# Nanobody substitutions at the interface with a carrier domain-containing protein

The target is a carrier domain-containing protein from Pseudonocardiaceae.

Target sequence: MTTNEAVDSVADSEVATRISAYVETKAKAAVAHDTDLAEAGILTSMVAMEMVVFLESAFEISIIGRDLKMDNFRTVNTMAALVTRLRETAADA

Starting nanobody, numbered sequentially along the chain: QVQLVESGGGLVQAGGSLRLSCTASGRTFSSAVMAWFRQAPGKERDRVSAISKSGSGTWYHDSVKGRFTISRDNAKNTVYLQMNSLKPEDTAVYYCAAFYWPGDFIFDATDYWGQGTQVTVSS

Co-folded model of the target and the binder:
């Protein structure tokens, strides 16, 4: 690997994979990375709380304020994007 | 607050059919994702099926695909589960659930559950 872009791409894939594994423990089924978790009935109020705790703990980030918007949690992909952004912000500080 | 009342459970022979109904009151039904869960003795409660607010999106557990059909009638505030080709392993208490997201934030979620209806499938 010769660039930060290549490393970030692999890290994004690993982030999505870890998030997907967690979501699948809650769904007790395979879940596509673009499945709307709220519309599928996976993202219950309990799962919502557990999801935020999981993301903060697993990726050592803090999710507060506008980052708690529902749209950031609708899919594995949007959660992976949120995590990646927040990790980059924390690393730059 | 929301009240969910299930009906249509009972005893049926393997290969038979049942139709479960769940009627909601207290909140706008069309604003909820509706779902059916089931719990067999000694097991955790599992999601069987879910249906989007409009009815255009559905989800099924692999063990029931092709046999069960979820539907909703927003005018009657009712969600249905048509269960065909029933097997003894489908025996469980079936619960109706309603998931509401009234605000823009993840912690705005509000869930409601029915008391459950027993489905027993004899061999």
């Amino acid at each position: 690997m010769t660039t930060n872009e290549a490393v970030d791409s692999v890290a994004d894939s690993e982030v999505a994979t870890r998030i997907s594994a967690y979501v699948e423990t809650k769904a007790k089924a395979a879940v596509a990375h673009d499945t709307d978790l709220a519309e599928a009935g996976i993202l219950t109020s309990m799962v919502a709380m557990e999801m935020v705790v999981f993301l903060e703990s697993a990726f050592e980030i803090s999710i507060i304020g506008r980052d708690l918007k529902m749209d950031n949690f609708r899919t594995v992909n949007t959660m992976a994007a949120l995590v990646t952004r927040l990790r980059e912000t924390a690393a730059d500080a | 607050q929301v009240q969910l009342v299930e009906s249509g459970g009972g005893l049926v022979q393997a290969g038979g059919s049942l139709r479960l109904s769940c009627t909601a009151s207290g909140r706008t039904f069309s604003s909820a994702v509706m779902a059916w869960f089931r719990q067999a003795p000694g097991k955790e409660r599992d999601r069987v099926s879910a249906i989007s607010k409009s009815g255009s999106g559905t989800w099924y557990h692999d063990s029931v695909k092709g046999r069960f059909t979820i539907s909703r009638d927003n005018a009657k505030n009712t969600v249905y589960l048509q269960m065909n080709s029933l097997k003894p392993e489908d025996t469980a208490v079936y619960y109706c659930a309603a998931f509401y997201w009234p605000g823009d934030f993840i912690f705005d979620a509000t869930d409601y559950w029915g008391q459950g209806t027993q489905v027993t499938v004899s061999s």

All structures and effects described here come from a structural model and, although plausible, have not been verified by measurement.

## Binder position 101 and CDR2

W101->Y, in the binder's CDR3, is predicted to bind better. The tryptophan lies against target A38, L43 and M70. Tyrosine keeps A38 and M70 and forms a hydrogen bond to the L43 backbone, while binder I106 gains contact with M70. The site appears to suit an aromatic ring that also offers a well-placed hydroxyl. This variant becomes the parent sequence.

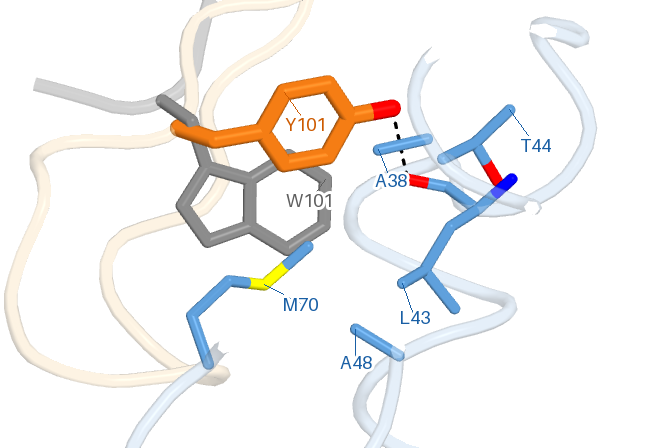
W101->Y beside target A38, L43, T44, A48 and M70, with the old side chain in gray, the new one in orange and target residues in blue. Only one of the repeated predictions is pictured each time, with dashes for its possible hydrogen bonds; the text follows the consensus of the predictions, so the two can differ.

With Y101->L, predicted binding is sharply reduced. Leucine still touches target A38, but the M70 contact and the hydrogen bond to L43 are gone. A shorter aliphatic side chain probably cannot span this site, so hydrophobicity alone is insufficient. Y101 is retained.

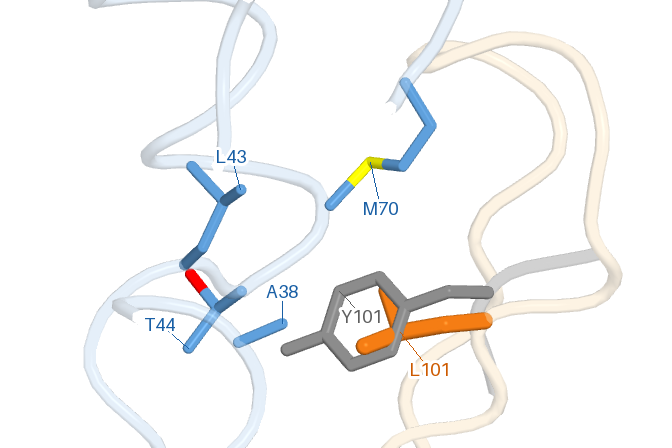
Y101->L with target A38, L43, T44 and M70.

S52->T, in CDR2, leaves predicted binding essentially unchanged. Serine and threonine both rest against target E39, and the added methyl group finds no new partner. The parent sequence keeps S52.

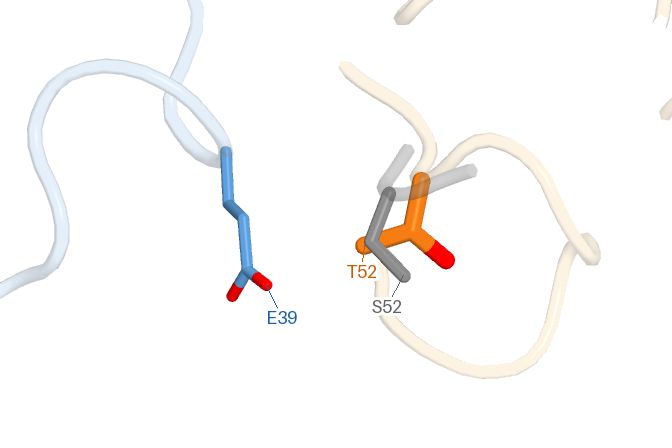
S52->T next to target E39.

## The CDR3 aspartates

D111->L is expected to be a much weaker binder. In the parent sequence, the aspartate sits against target T44 and S45 and hydrogen-bonds to both the backbone and the side chain of S45. The variant yields no reliable model of the complex. Leucine's side chain cannot accept hydrogen bonds, which likely removes a polar anchor, and the substitution is dropped.

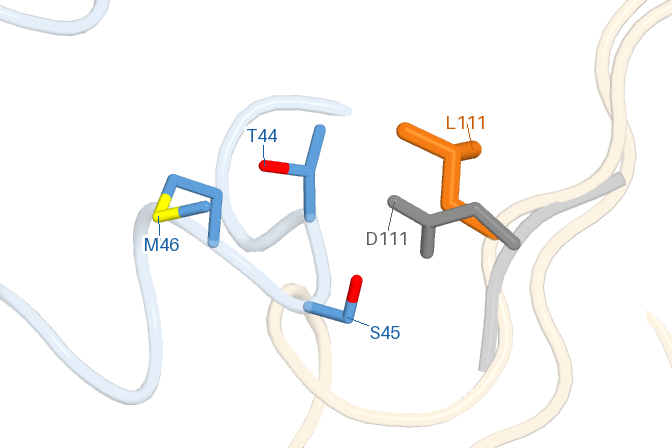
D111->L, overlaid on the parent's pose, with target T44, S45 and M46.

The more conservative D111->N also underperforms by a wide margin in silico. Asparagine preserves the aspartate's contacts with target T44 and S45, including the hydrogen bonds. Elsewhere, binder W59 reaches target A29 and binder H61 engages target K28, while binder S52 leaves target E39. These contacts do not explain the loss. One possibility is that charge matters: S45 lies at the start of a helix, where exposed backbone NH groups and the helix dipole favor a carboxylate. D111 stays.

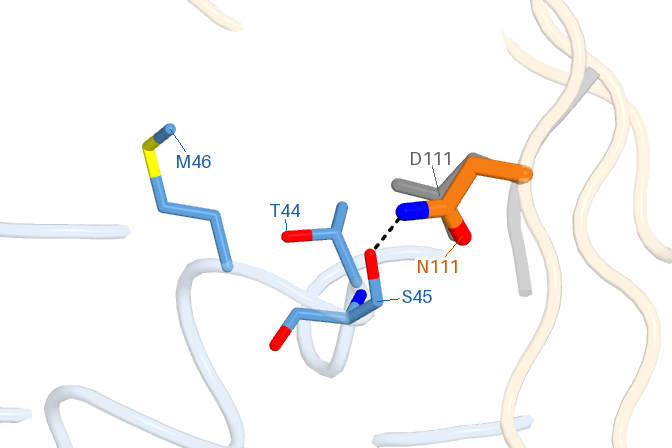
D111->N with target T44, S45 and M46.

D104->L is predicted to bind far worse. The main-chain hydrogen bond between this residue and target M70 survives, but the nanobody shifts on the target. Binder R47 loses its hydrogen bond to the target A40 backbone, and binder A50 and S52 lose contact with target A40 and E39, respectively. The aspartate may act indirectly, by supporting the loop shape that positions the rest of the binder. It remains in the parent sequence.

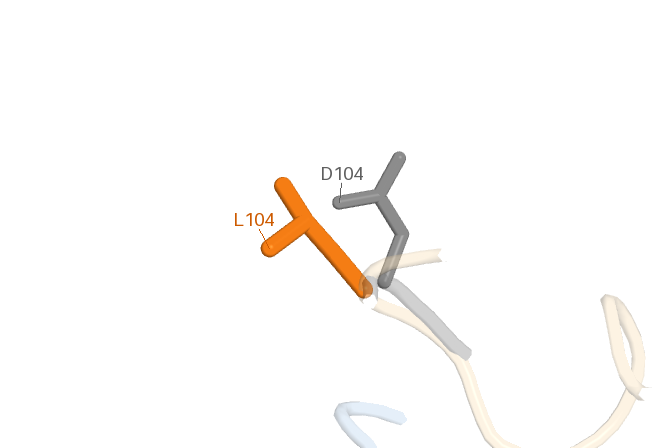
D104->L, with no target residue near enough to be drawn.

## CDR3 around target L43

For Y101->R, predicted binding falls steeply. Tyrosine contacts target A38 and M70 and the L43 backbone, whereas the arginine variant cannot be placed on the target with confidence. Arginine is long and can donate hydrogen bonds, but its charge and flexibility probably suit these nonpolar neighbors poorly. It is not adopted.

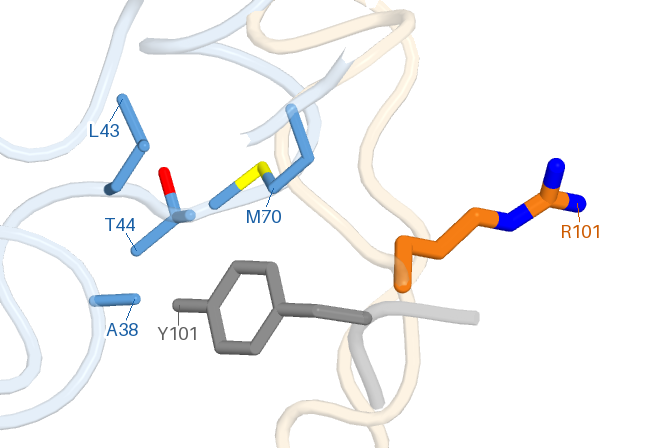
Y101->R, superimposed on the parent's pose, with target A38, L43, T44 and M70.

I106->T is expected to be a far weaker binder. The isoleucine occupies a hydrophobic pocket formed by target L43, A48, L68, M70 and F73, and its main chain hydrogen-bonds to that of L68. No dependable binding mode emerges with threonine. Although also β-branched, it is smaller and polar, so it would likely underfill the pocket and bury a hydroxyl among nonpolar groups. I106 is kept.

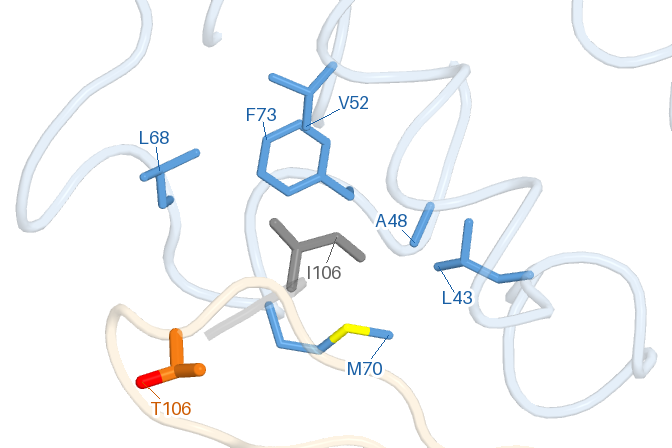
I106->T, overlaid on the parent's pose, with target L43, A48, V52, L68, M70 and F73.

After F99->V, near the start of CDR3, predicted binding is about the same. Phenylalanine covers target G41 and T44, while valine reaches only T44. Binder H61 and D62 gain contacts around target K28 and A29, including a main-chain hydrogen bond from D62 to K28. However, the salt bridge from binder E44 to K28 is lost, as are the contacts of binder A50 with target A40 and binder I106 with target L43. Gains and losses may cancel, and the ring seems dispensable. The parent sequence is unchanged.

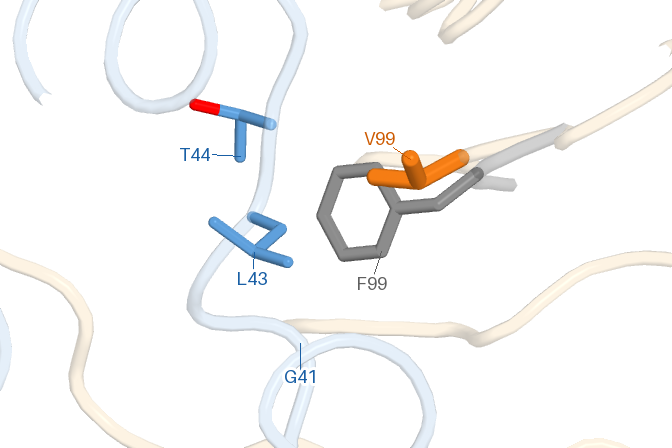
F99->V with target G41, L43 and T44.

Y101->H strongly underperforms the parent sequence in silico. The tyrosine's contacts with target A38, L43 and M70 give way to a complex too uncertain to interpret. Histidine is aromatic, but it is smaller and more polar than tyrosine or tryptophan and probably cannot bridge the same surface. Tyrosine is again retained.

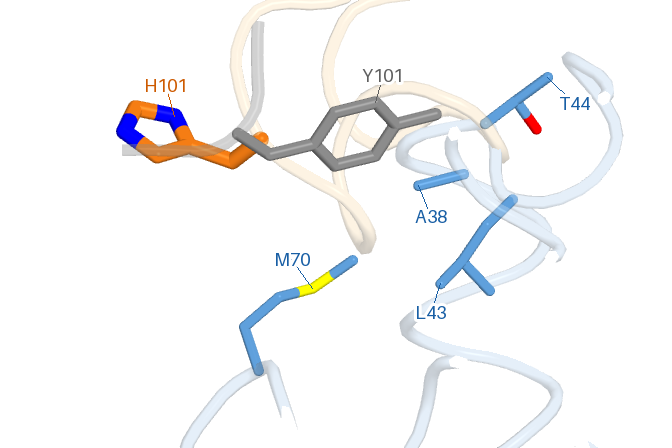
Y101->H, placed on the parent's pose, with target A38, L43, T44 and M70.

With F99->L, predicted binding is improved. Leucine touches both target G41 and T44, as phenylalanine does. Binder D46 fits more closely against target K28 and binder W59 meets target E39, while binder S52 and A109 ease away from target E39 and S45, respectively. The local contacts do not single out a cause, but leucine may combine the reach that valine lacks with an easier fit than the rigid ring. The parent sequence now carries W101->Y + F99->L.

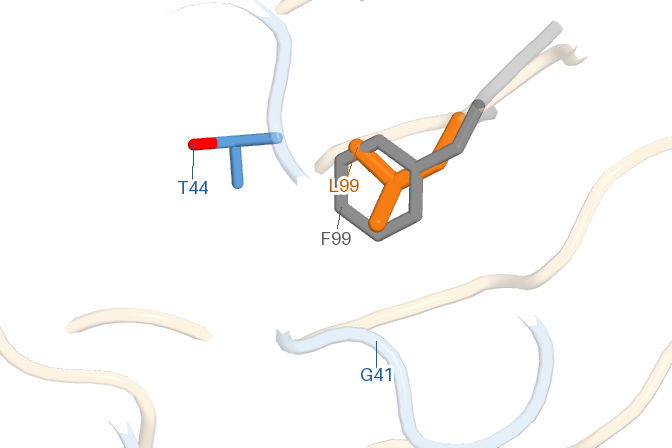
F99->L against target G41 and T44.

Y101->L, made this time alongside L99, is again predicted to bind much worse. In this background tyrosine lies against target A38, L43 and M70 and hydrogen-bonds to the L43 backbone, and leucine keeps only A38. Binder I106 also trades its contact with target L43 for one with V52. The preference for a large aromatic residue thus appears to hold with either phenylalanine or leucine at binder position 99, and Y101 stays.

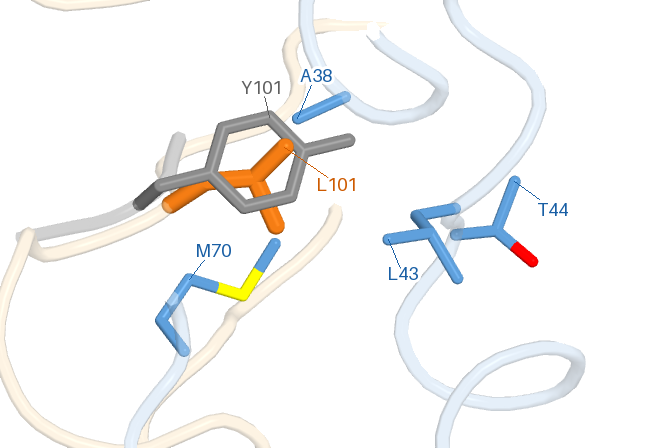
Y101->L in the L99 background, with target A38, L43, T44 and M70.

## The target helix from S45 to V52

A109->S, in CDR3, is expected to be a weaker binder. Alanine only grazes target L43 and S45. The serine variant forms a hydrogen bond to S45 involving the backbone, and binder I106 gains target V52, but binder Y101 loses its nonpolar contact with target L43. The new bond may not repay the cost of removing a hydroxyl from water. The substitution is discarded.

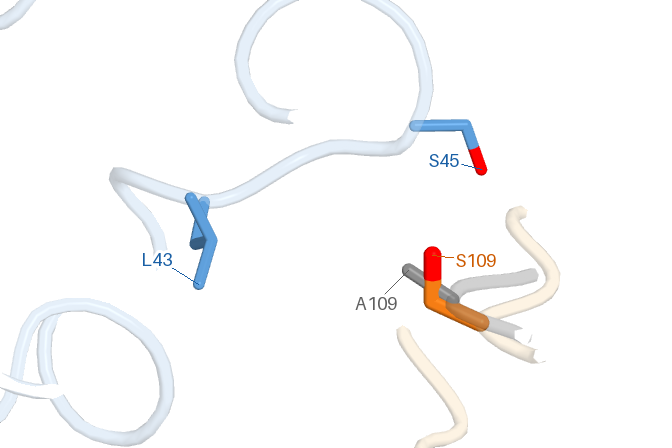
A109->S near target L43 and S45.

I106->Y reduces predicted binding. Tyrosine preserves the isoleucine's contacts with target A48, L68, M70 and F73 and the main-chain bond to L68. It adds contact with V52 and a hydrogen bond to the A48 backbone, but gives up L43. The pocket appears to accept a large ring more readily than a small polar residue, while still favoring the shape of isoleucine. The parent sequence keeps I106.

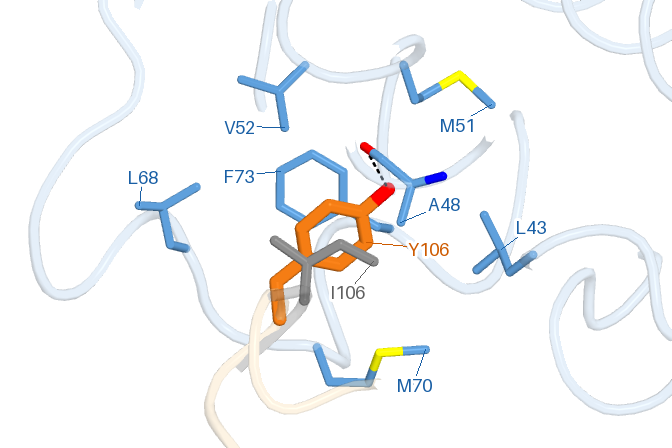
I106->Y among target L43, A48, M51, V52, L68, M70 and F73.

F107->L performs on a par with the parent sequence in silico. Both side chains cover target M49, V52 and L68, although binder W59 loses contact with target E39 in the variant. This patch seems to need hydrophobic bulk without requiring an aromatic ring. F107 is left in place.

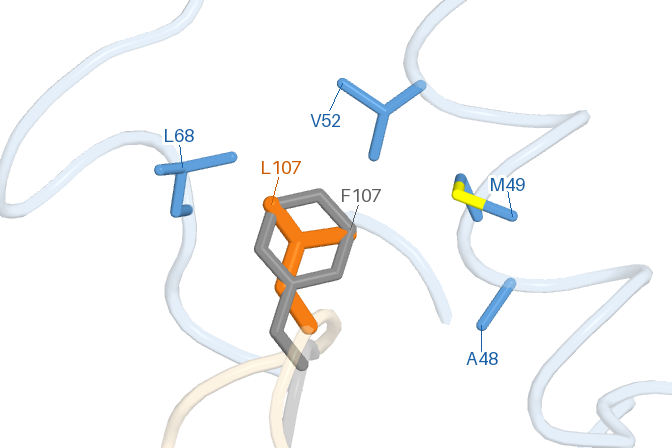
F107->L with target A48, M49, V52 and L68.

## CDR2 and the flanks of CDR3

S52->G makes no appreciable difference to predicted binding. Serine now only brushes target E39, as does glycine, and binder D46 loosens its fit against target K28. Together with the threonine variant, this suggests that the side chain at binder position 52 contributes little. The substitution is not carried forward.

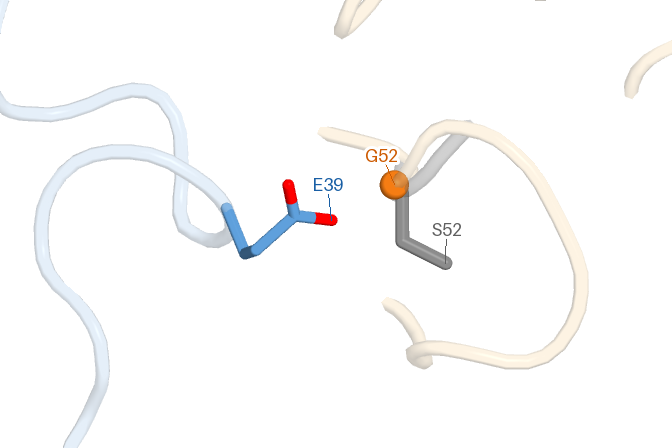
S52->G near target E39.

L99->R is predicted to bind far worse. Leucine rests on target G41 and T44, whereas the arginine variant has no well-defined position on the target. Phenylalanine, valine and leucine are all accommodated here, so the likely problem is a long, charged side chain pressed against an uncharged stretch of loop. L99 is retained.

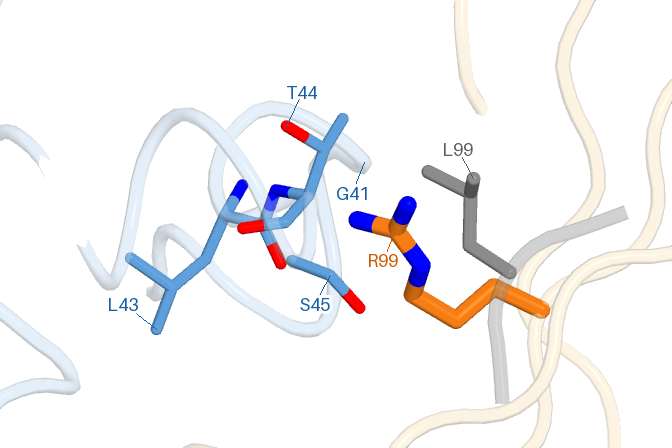
L99->R with target G41, L43, T44 and S45.

D111->F greatly underperforms in silico. The aspartate contacts target T44 and hydrogen-bonds to S45, and with phenylalanine the model no longer settles on a credible complex. A bulky nonpolar ring cannot replace those bonds. As with leucine and asparagine, the result is consistent with a need for the carboxylate, and D111 stays.

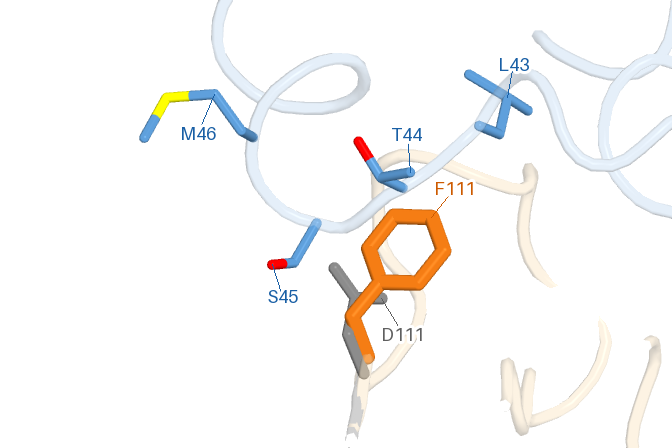
D111->F, superimposed on the parent's pose, with target L43, T44, S45 and M46.

A109->V is predicted to bind better. Where alanine makes only glancing contact with target L43 and S45, valine sits against T44, S45 and M70. Binder R47 also reaches target A27, and binder Y101 adds a hydrogen bond to the target A38 backbone. Binder I106 loses contact with M70, and binder D111 with T44. Valine probably fills a gap that alanine leaves open, without the polar burden of serine. It joins the parent sequence.

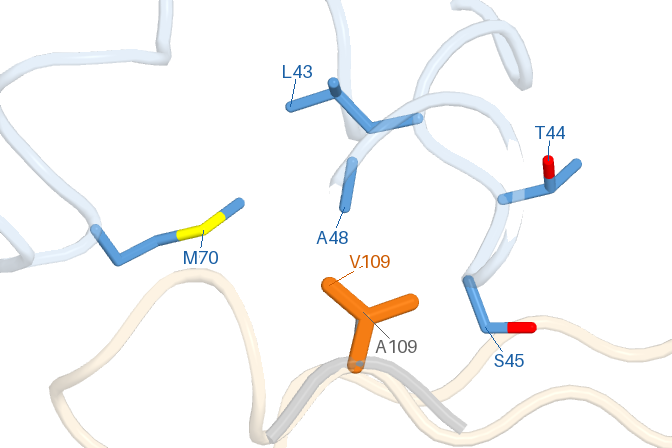
A109->V with target L43, T44, S45, A48 and M70.

## The interface as a whole

The best design overall carries W101->Y + F99->L + A109->V. It is expected to be a much stronger binder than the starting nanobody, and its interface is modelled with confidence.

Final sequence: QVQLVESGGGLVQAGGSLRLSCTASGRTFSSAVMAWFRQAPGKERDRVSAISKSGSGTWYHDSVKGRFTISRDNAKNTVYLQMNSLKPEDTAVYYCAALYYPGDFIFDVTDYWGQGTQVTVSS

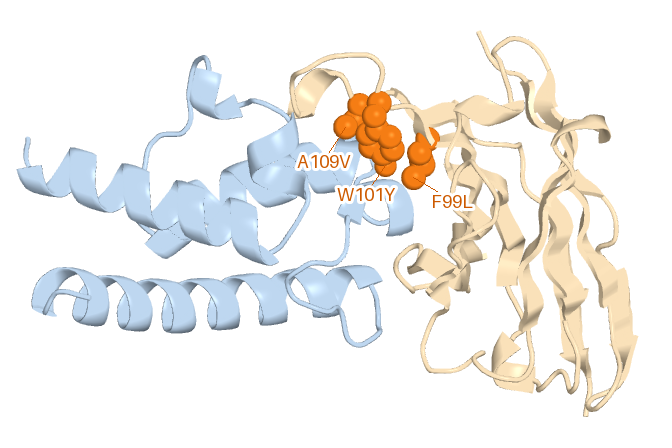
The whole final complex, with the target in pale blue, the binder in pale orange and the side chains that differ from the start as orange spheres.

The predictions favor a binder whose CDR3 covers the target's nonpolar surface and anchors it with specific polar contacts. Binder position 101 prefers a large aromatic residue, ideally tyrosine, which spans target A38, L43 and M70 and hydrogen-bonds to the backbones of A38 and L43. Position 106 prefers isoleucine, in the pocket lined by target L43, A48, L68 and F73. Position 111 favors aspartate against target S45, and position 104 favors aspartate even though it bonds to target M70 through its main chain.

Around these anchors, medium-sized aliphatic residues fare best: leucine at binder position 99 over target G41 and T44, and valine at 109 against target T44, S45 and M70. Binder position 107 accepts phenylalanine or leucine, and 52 tolerates serine, threonine or glycine. The binder's framework and CDR2 add modelled contacts with target A27–A29, E39 and A40, including a salt bridge from binder D46 to target K28, but these contacts vary between variants and the framework is not tested directly.

The predictions disfavor arginine at binder positions 99 and 101, leucine or histidine at 101, threonine or tyrosine at 106, serine at 109, and every tested replacement of D104 or D111. An added hydrogen bond does not by itself improve predicted binding on this target, and it appears to help only when the side chain also suits the surrounding surface.